# Fitting a nanobody to Peptidase M54

The nanobody covers a groove on the bacterial Peptidase M54, lined by a strand and a histidine-bearing helix, along with a neighbouring hydrophobic patch.

Target: MLFLAALTVTLLDRDLGEIVVVPLGRPSAKTVANVKQALRATYKLRIVDGRPMALPTDTYYKPRARYRADRLLVHLDRIDGGRVIGVTDRDISTTHRGRKDWGIMGLAWLNRRPCVVSSFRAKSGVGRAAVHEIGHTLGLDHCPIAGCLMQDAKGSGKIAKNEKGLCRECRSRLQPYLR

Starting nanobody: EVQLQASGGGLVQAGGSLRLSCAASGRTFNINTMAWFRQAPGKEREFVTAIFWITGYTSYTDSVKGRFTISRDNAKNTVYLEMNSLKPEDTAVYYCATKLSRPVHSGSPFGPPYYWGQGTQVTVSS

Co-folded model of the target and the binder:
């Protein structure tokens, strides 16, 4: 009876894969916990701990004291498992409109495995930022609907703070993966 | 790069049906979205339908809902557009387009640029 009931429940809750959470450069336990909690509340994907990783020296941009997020994604993509999210408290950056170096809250490959978030610019919002970046790895682009969690915050914590969750359209596109 | 080849256009009477195909080749592992657009003479190119690659979610412009169906064959990297109950106002050059995977950060434009295939003519006579 117990084994049959457990097997039935297991078969109905199909495994949709995992999100590997990788601490980068010794982020605080609070930052990592906030990310995991937000991901767990939003996605049906399993949240697993990846091995902590030092911030690679080949990603450091000394003139601004930032880590190049584009290069961080290359390193994160090498980690085995499902989708990968790097989590750091250090500042991260990218090239924007041909100009190096712009500080950002996160970077993701659209519809591919790796992304990275930083609490440096996302402070109390790092959980929302993590949900946003995983949404990109699942193929969601920025959303034009105001208040959608997938909207382009344009580096503004003020815009990001006013986000109210995934809009109906974004939820429909990702339905199998959402709680 | 990704190359897109659209085919299956032609002349059909109103109420008729056509099936368009769009085959993708090259670096196809990057496909995020496949879409059909159309351009009638003297008009701007307009969205018709799209399929979201990871989940298979589909969207349609209102004027084609219930008449057109987009589908895909992942093994062939191909999308199809089944067009039924065709009307003269469906007359246009139909374009297959794709959105590809790219890095996305705050400040990225809404929606990446589409990569476009050559069009195929659909003409619906009354």
């Amino acid at each position: 009876m117990l084994f049959l009931a457990a097997l039935t429940v297991t078969l109905l809750d199909r495994d949709l894969g995992e999100i590997v959470v990788v601490p980068l450069g010794r982020p605080s336990a609070k930052t990592v916990a906030n990310v995991k909690q937000a991901l767990r509340a939003t996605y049906k994907l399993r949240i697993v701990d990846g091995r902590p990783m030092a911030l690679p020296t080949d990603t450091y941009y000394k003139p601004r004291a930032r880590y190049r997020a584009d290069r961080l994604l290359v390193h994160l993509d090498r980690i085995d498992g499902g989708r990968v999210i790097g989590v750091t408290d250090r500042d991260i950056s990218t090239t924007h409109r041909g100009r190096k170096d712009w500080g950002i809250m996160g970077l993701a490959w659209l519809n591919r495995r790796p992304c990275v978030v930083s609490s440096f610019r996302a402070k109390s919002g790092v959980g929302r930022a993590a949900v946003h970046e995983i949404g990109h790895t699942l193929g969601l682009d920025h959303c034009p609907i105001a208040g959608c969690l997938m909207q382009d915050a344009k580096g503004s914590g003020k815009i990001a703070k006013n986000e109210k969750g995934l809009c109906r359209e974004c939820r429909s596109r990702l339905q199998p993966y959402l709680r | 790069e990704v190359q897109l080849q659209a085919s299956g256009g032609g002349l059909v009477q109103a109420g008729g049906s056509l099936r368009l195909s769009c085959a993708a080749s090259g670096r196809t592992f990057n496909i995020n979205t496949m879409a059909w657009f159309r351009q009638a003479p003297g008009k701007e190119r307009e969205f018709v339908t799209a399929i979201f690659w990871i989940t298979g979610y589909t969207s349609y412009t209102d004027s084609v809902k219930g008449r057109f169906t987009i589908s895909r064959d992942n093994a062939k990297n191909t999308v199809y557009l089944e067009m039924n109950s065709l009307k003269p106002e469906d007359t246009a050059v139909y374009y297959c387009a794709t959105k590809l995977s790219r890095p996305v950060h705050s400040g990225s434009p809404f929606g990446p640029p589409y990569y476009w295939g050559q069009g195929t003519q659909v003409t619906v006579s009354s």

All structures and outcomes here are model predictions, untested by experiment. Numbering is sequential along each chain, not an antibody scheme. Substitutions are always in the binder, and the baseline is the best design so far.

## Design 1

Problem: CDR3 Ser106 touches target Lys154 and Gly155, while Phe110 rests on His142, Cys143 and Pro144. What does p.Ser106Arg/p.Phe110Tyr do?

Solution: It comes out behind in the prediction. Arg106 gains a salt bridge to target Glu163 and Tyr110 keeps the ring's contacts, but binder Gly107 loses a hydrogen bond. Neither substitution can be blamed alone.

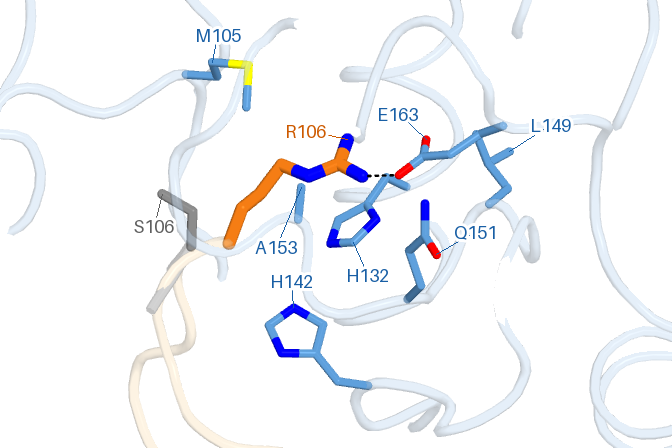
Position 106 in p.Ser106Arg (old side chain gray, new orange), with target His132 and Glu163 in blue. Here and below, any dashes link polar atoms that lie close in one sampled model; the text counts only contacts that most of the models share.

## Design 2

Problem: The backbone of CDR3 Gly107 hydrogen-bonds to target Asp152. How does p.Ser106Arg/p.Gly107Arg fare?

Solution: It is a far poorer predicted binder, with no reliable placement. The loop may need glycine's small size or flexibility.

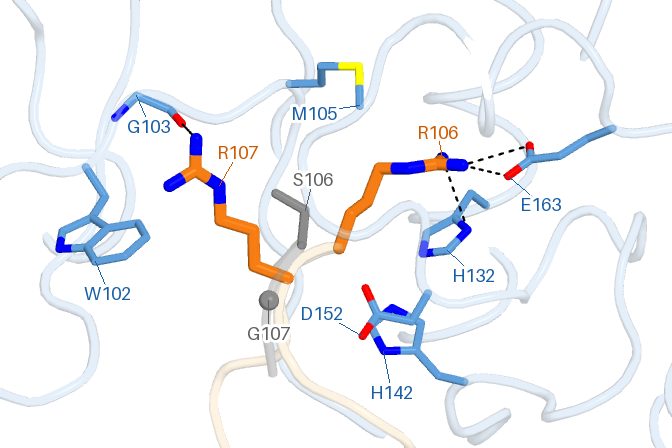
p.Ser106Arg/p.Gly107Arg near target Met105, His132 and Asp152.

## Design 3

Problem: CDR1 Thr33 has no steady target contact, and Ser106 lies against target Lys154. What about p.Thr33Asp/p.Ser106Arg?

Solution: It comes out ahead in the prediction and becomes the baseline. Arg106 packs on target Met105 and His132, hydrogen-bonds to His132 and Ala153, and pairs with Glu163. Binder Lys99 gains a salt bridge to target Asp141. Arginine's reach and charge seem to suit this pocket, though Asp33, still without steady contact, may help indirectly.

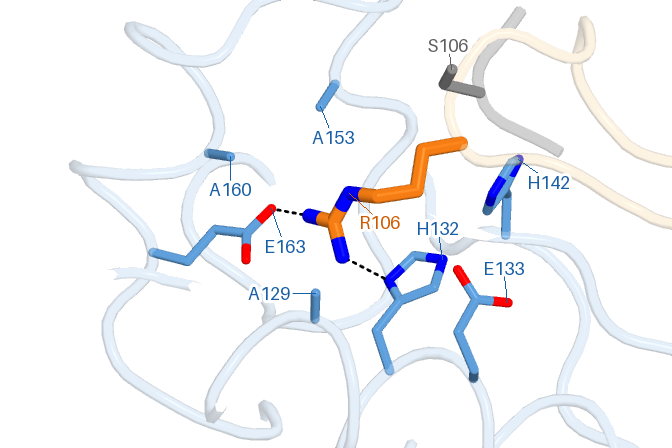
p.Ser106Arg among target His132, Ala153 and Glu163.

## Design 4

Problem: CDR2 Phe52 packs on target Gly139, Leu140, Arg173 and Leu174, while CDR3 Gly111 grazes Asp141. What follows from p.Phe52Arg/p.Gly111Asp?

Solution: The pair falls far behind in the prediction, and its pose is uncertain. Arginine probably suits the leucine patch poorly, and target Asp141 could repel the added acid.

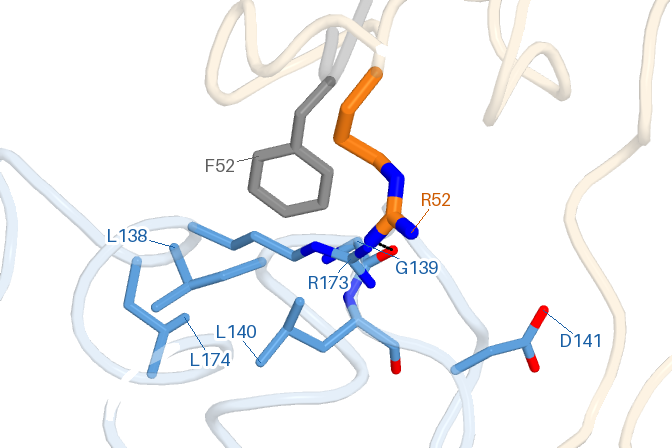
p.Phe52Arg beside target Leu140, Arg173 and Leu174.

## Design 5

Problem: CDR3 Ser101 hydrogen-bonds to target Trp109 and Leu110, and Arg106 pairs with Glu163. How does p.Ser101Trp/p.Arg106Tyr compare?

Solution: Predicted binding is much poorer. Tyr106 still reaches target His132 but cannot form the salt bridge. Trp101 trades hydrogen bonds for packing, and several CDR1 contacts disappear. Added bulk apparently fails to replace the polar bonds.

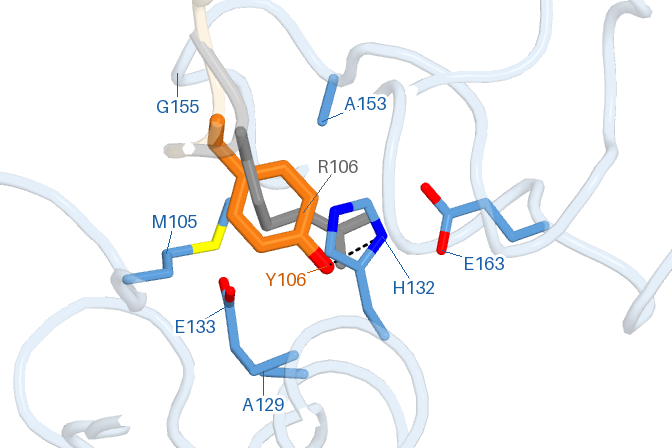
p.Arg106Tyr with target Met105, His132 and Glu163.

## Design 6

Problem: CDR2 Thr55 hydrogen-bonds to the target's Arg173 backbone and touches Leu174, Pro176 and Tyr177. Tyr57 lies on Glu169, Ser172 and Arg173. What does p.Thr55Glu/p.Tyr57Arg bring?

Solution: A far poorer predicted binder results, lacking a dependable pose. Two long, charged side chains may disrupt the close fit against this helix.

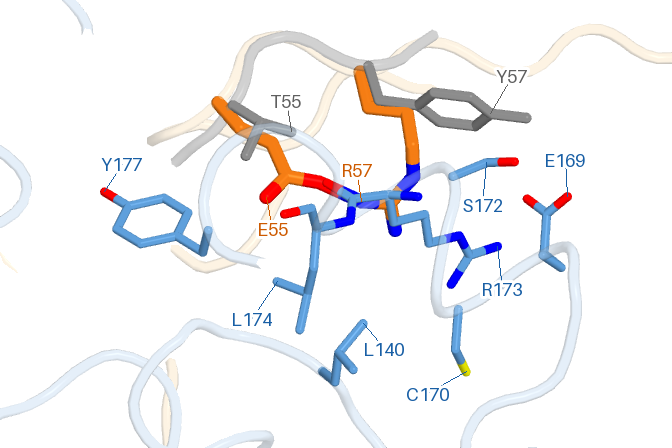
p.Thr55Glu/p.Tyr57Arg overlaid on the baseline pose, by target Glu169, Arg173 and Tyr177.

## Design 7

Problem: CDR3 Arg102 pairs with target Asp141 and bonds backbone to backbone with Leu110. Pro112 only brushes Asp141. What happens with p.Arg102Ser/p.Pro112Tyr?

Solution: It lands far behind in the prediction. Ser102 keeps the backbone bond but loses the salt bridge, while Tyr112 packs on target Leu110 and Asp141. Removing proline may also loosen the loop.

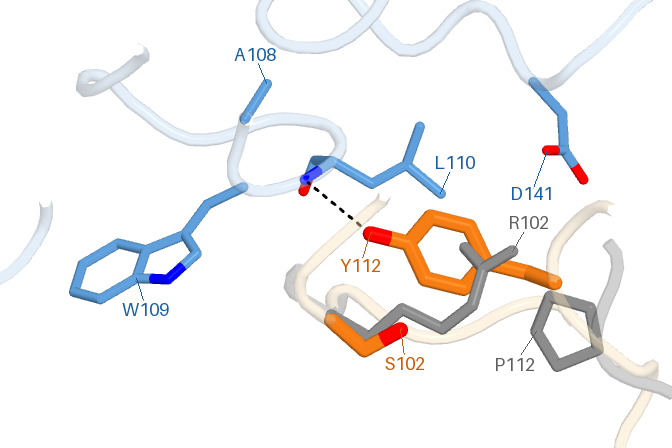
p.Arg102Ser/p.Pro112Tyr near target Leu110 and Asp141.

## Design 8

Problem: Binder Arg102 and Arg106 pair with target Asp141 and Glu163, respectively. Where does p.Arg102Lys/p.Arg106Met stand?

Solution: It is a poorer predicted binder. Lys102 misses the salt bridge despite its charge. Met106 packs on target Met105, Ala129, His132 and Ile159, but filling the pocket probably does not compensate for the lost charge pairs.

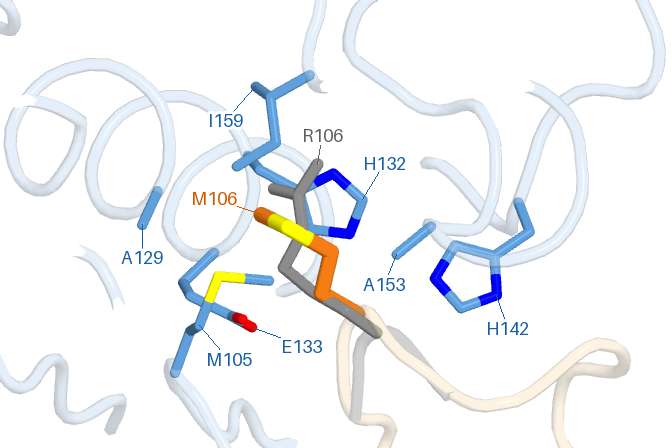
p.Arg106Met among target Met105, Ala129, His132 and Ile159.

## Design 9

Problem: The backbone of CDR3 Ser108 hydrogen-bonds to target His142, while Pro109 makes only glancing contacts. What is the effect of p.Ser108Leu/p.Pro109Glu?

Solution: The prediction puts it far behind. Leu108 exchanges that bond for packing on target His96 and Trp102, and Glu109 pairs with Arg97. These new contacts may come at the expense of the loop's shape.

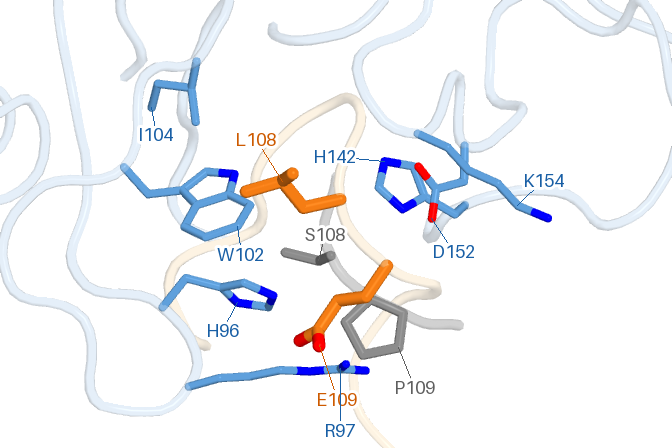
p.Ser108Leu/p.Pro109Glu with target His96, Arg97 and Trp102.

## Design 10

Problem: Binder Phe52 covers target Leu140 and Leu174, and CDR3 Pro103 rests on Leu107 and Trp109. How does p.Phe52Leu/p.Pro103Ile perform?

Solution: It is a much poorer predicted binder and cannot be placed reliably. Both replacements are hydrophobic, suggesting that the flat ring, proline's rigidity or both matter.

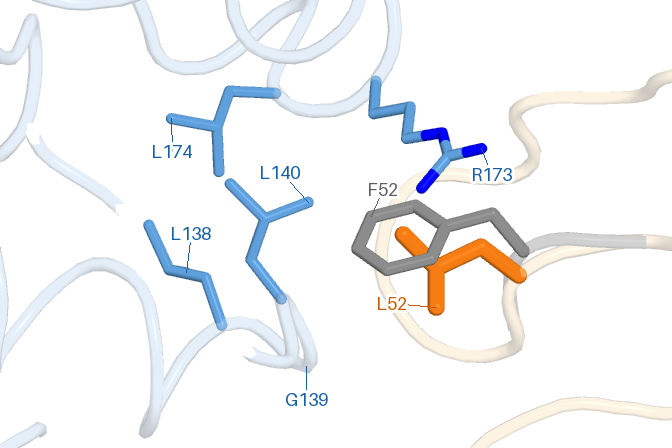
p.Phe52Leu facing target Leu140, Arg173 and Leu174.

## Design 11

Problem: Binder Phe52 sits on the leucine patch, and Phe110 on target His142 and Pro144. What comes of p.Phe52Arg/p.Phe110Ser?

Solution: This design trails far behind in the prediction, without a settled pose. Losing both rings likely removes substantial packing.

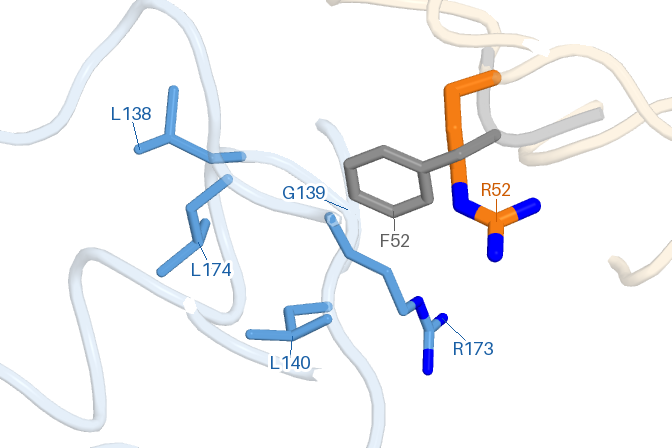
p.Phe52Arg near target Gly139, Leu140 and Leu174.

## Design 12

Problem: Binder Pro109 lightly touches target His96, Arg97, His142 and Asp152, away from Phe52's patch. What about p.Phe52Arg/p.Pro109Asp?

Solution: Predicted binding is again far poorer and the placement unclear. All three Arg52 designs share this result, implicating arginine, though each carries a second substitution.

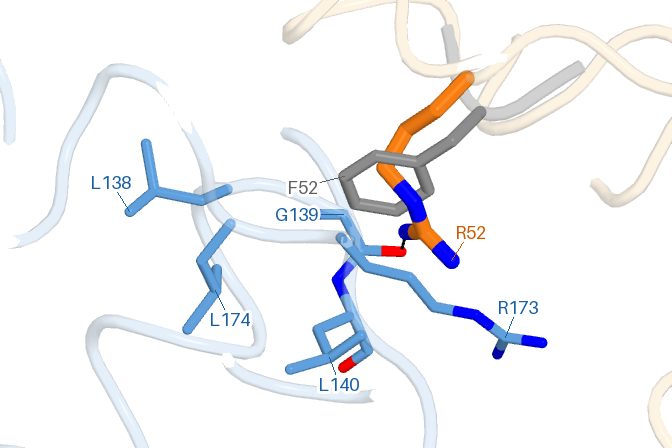
p.Phe52Arg with target Leu138, Leu140 and Arg173.

## Design 13

Problem: CDR1 Asn32 touches target Leu110 and hydrogen-bonds to Asn111 and Gly139. Binder Ser108 bonds to target His142. How does p.Asn32Phe/p.Ser108Asn fare?

Solution: It is a better predicted binder and becomes the baseline. Phe32 packs on target Leu110 and Asn111 without the hydrogen bonds, and Asn108 keeps the His142 bond. Binder Phe110 gains a backbone bond to target Asp152, while Arg102's salt bridge proves dispensable here. A ring plausibly suits the leucine surface, but either substitution could drive the gain.

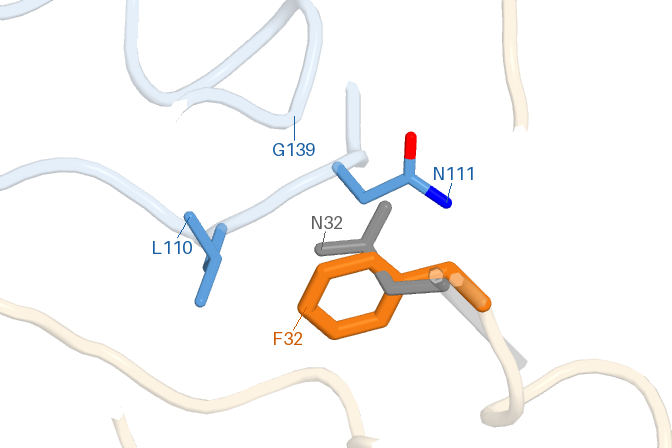
p.Asn32Phe beside target Leu110, Asn111 and Gly139.

## Design 14

Problem: Binder Arg106 engages target Met105, His132, Leu149, Ala153 and Glu163, while Pro109 skims His142 and Asp152. What does p.Arg106Ser/p.Pro109Ser do?

Solution: It drops far behind in the prediction. Ser109 hydrogen-bonds to target Asp152, but Ser106 makes only faint contacts and binder Phe110 loses some of its own. Serine seems too short for the pocket.

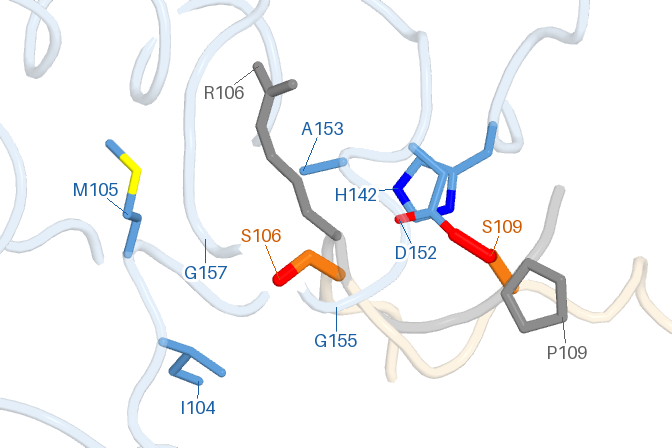
p.Arg106Ser/p.Pro109Ser near target Met105, Asp152 and Ala153.

## Design 15

Problem: In CDR2, Phe52 lies on the leucine patch and Trp53 grazes target Asn111. How does p.Phe52Tyr/p.Trp53Tyr compare?

Solution: It comes out about level in the prediction, so the baseline stays. Tyr52 packs on target Arg173 and hydrogen-bonds to it, perhaps offsetting the lost leucine contacts. Tyr53 remains peripheral.

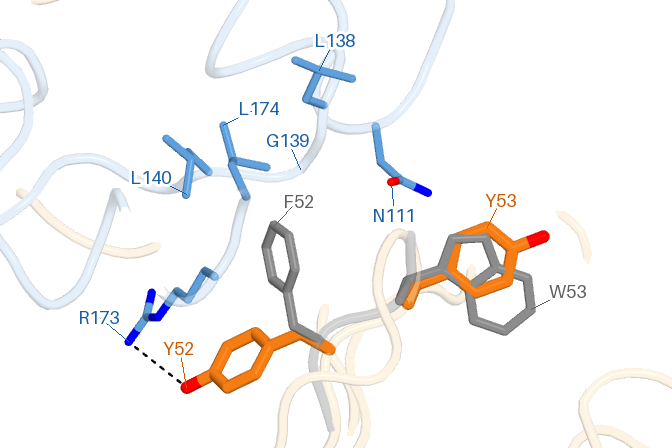
p.Phe52Tyr/p.Trp53Tyr with target Asn111, Leu140 and Arg173.

## Design 16

Problem: Binder Arg106 reaches target Glu163, and Pro109 sits loosely by Asp152. What results from p.Arg106Asn/p.Pro109Gln?

Solution: It is a far poorer predicted binder, and the pose moves. Asn106 retains target Met105 and His132 but not Glu163, Gln109 adds little, and binder Phe110 loses contacts. Both the missing charge and the missing proline may contribute.

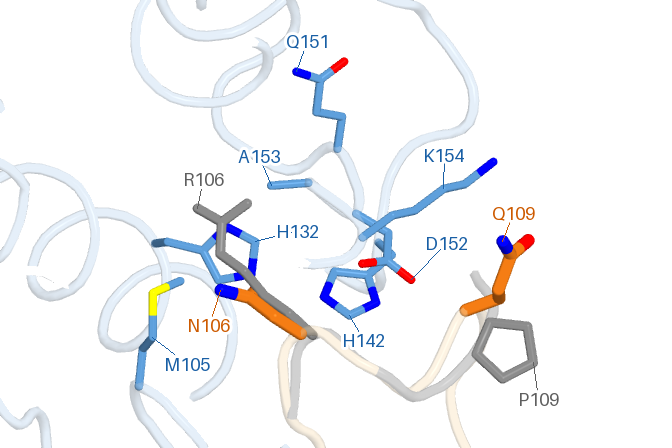
p.Arg106Asn/p.Pro109Gln near target Met105, His132 and Asp152.

## What this target wants

The best overall is design 13, carrying p.Asn32Phe/p.Thr33Asp/p.Ser106Arg/p.Ser108Asn. It is a far better predicted binder than the start, with a confidently modelled interface.

Final nanobody: EVQLQASGGGLVQAGGSLRLSCAASGRTFNIFDMAWFRQAPGKEREFVTAIFWITGYTSYTDSVKGRFTISRDNAKNTVYLEMNSLKPEDTAVYYCATKLSRPVHRGNPFGPPYYWGQGTQVTVSS

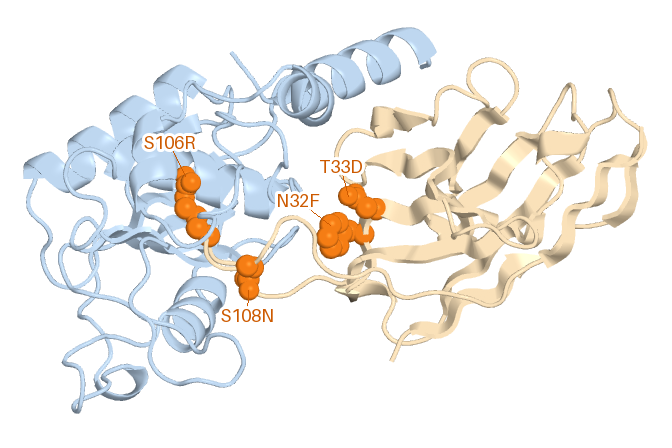
The final complex, with the target pale blue, the binder pale orange and the changed side chains as orange spheres.

The predictions favor a long, positive arginine at binder position 106, passing target His132 to reach Glu163. They favor an aromatic ring at 52 by target Leu140 and Arg173, and phenylalanines at 32 on target Leu110 and at 110 on target His142 and Pro144. Binder Thr55 and Tyr57 fit the helix around target Arg173.

In CDR3, residues 101 to 104 hydrogen-bond along target Ala108 to Leu110, Lys99 pairs with target Asp141, and a small polar residue suits 108. The predictions disfavor added charges in CDR2, bulk at 101 or 107, and replacing the CDR3 prolines, even when new contacts appear. Because every substitution came in a pair, these position-by-position preferences remain inferences.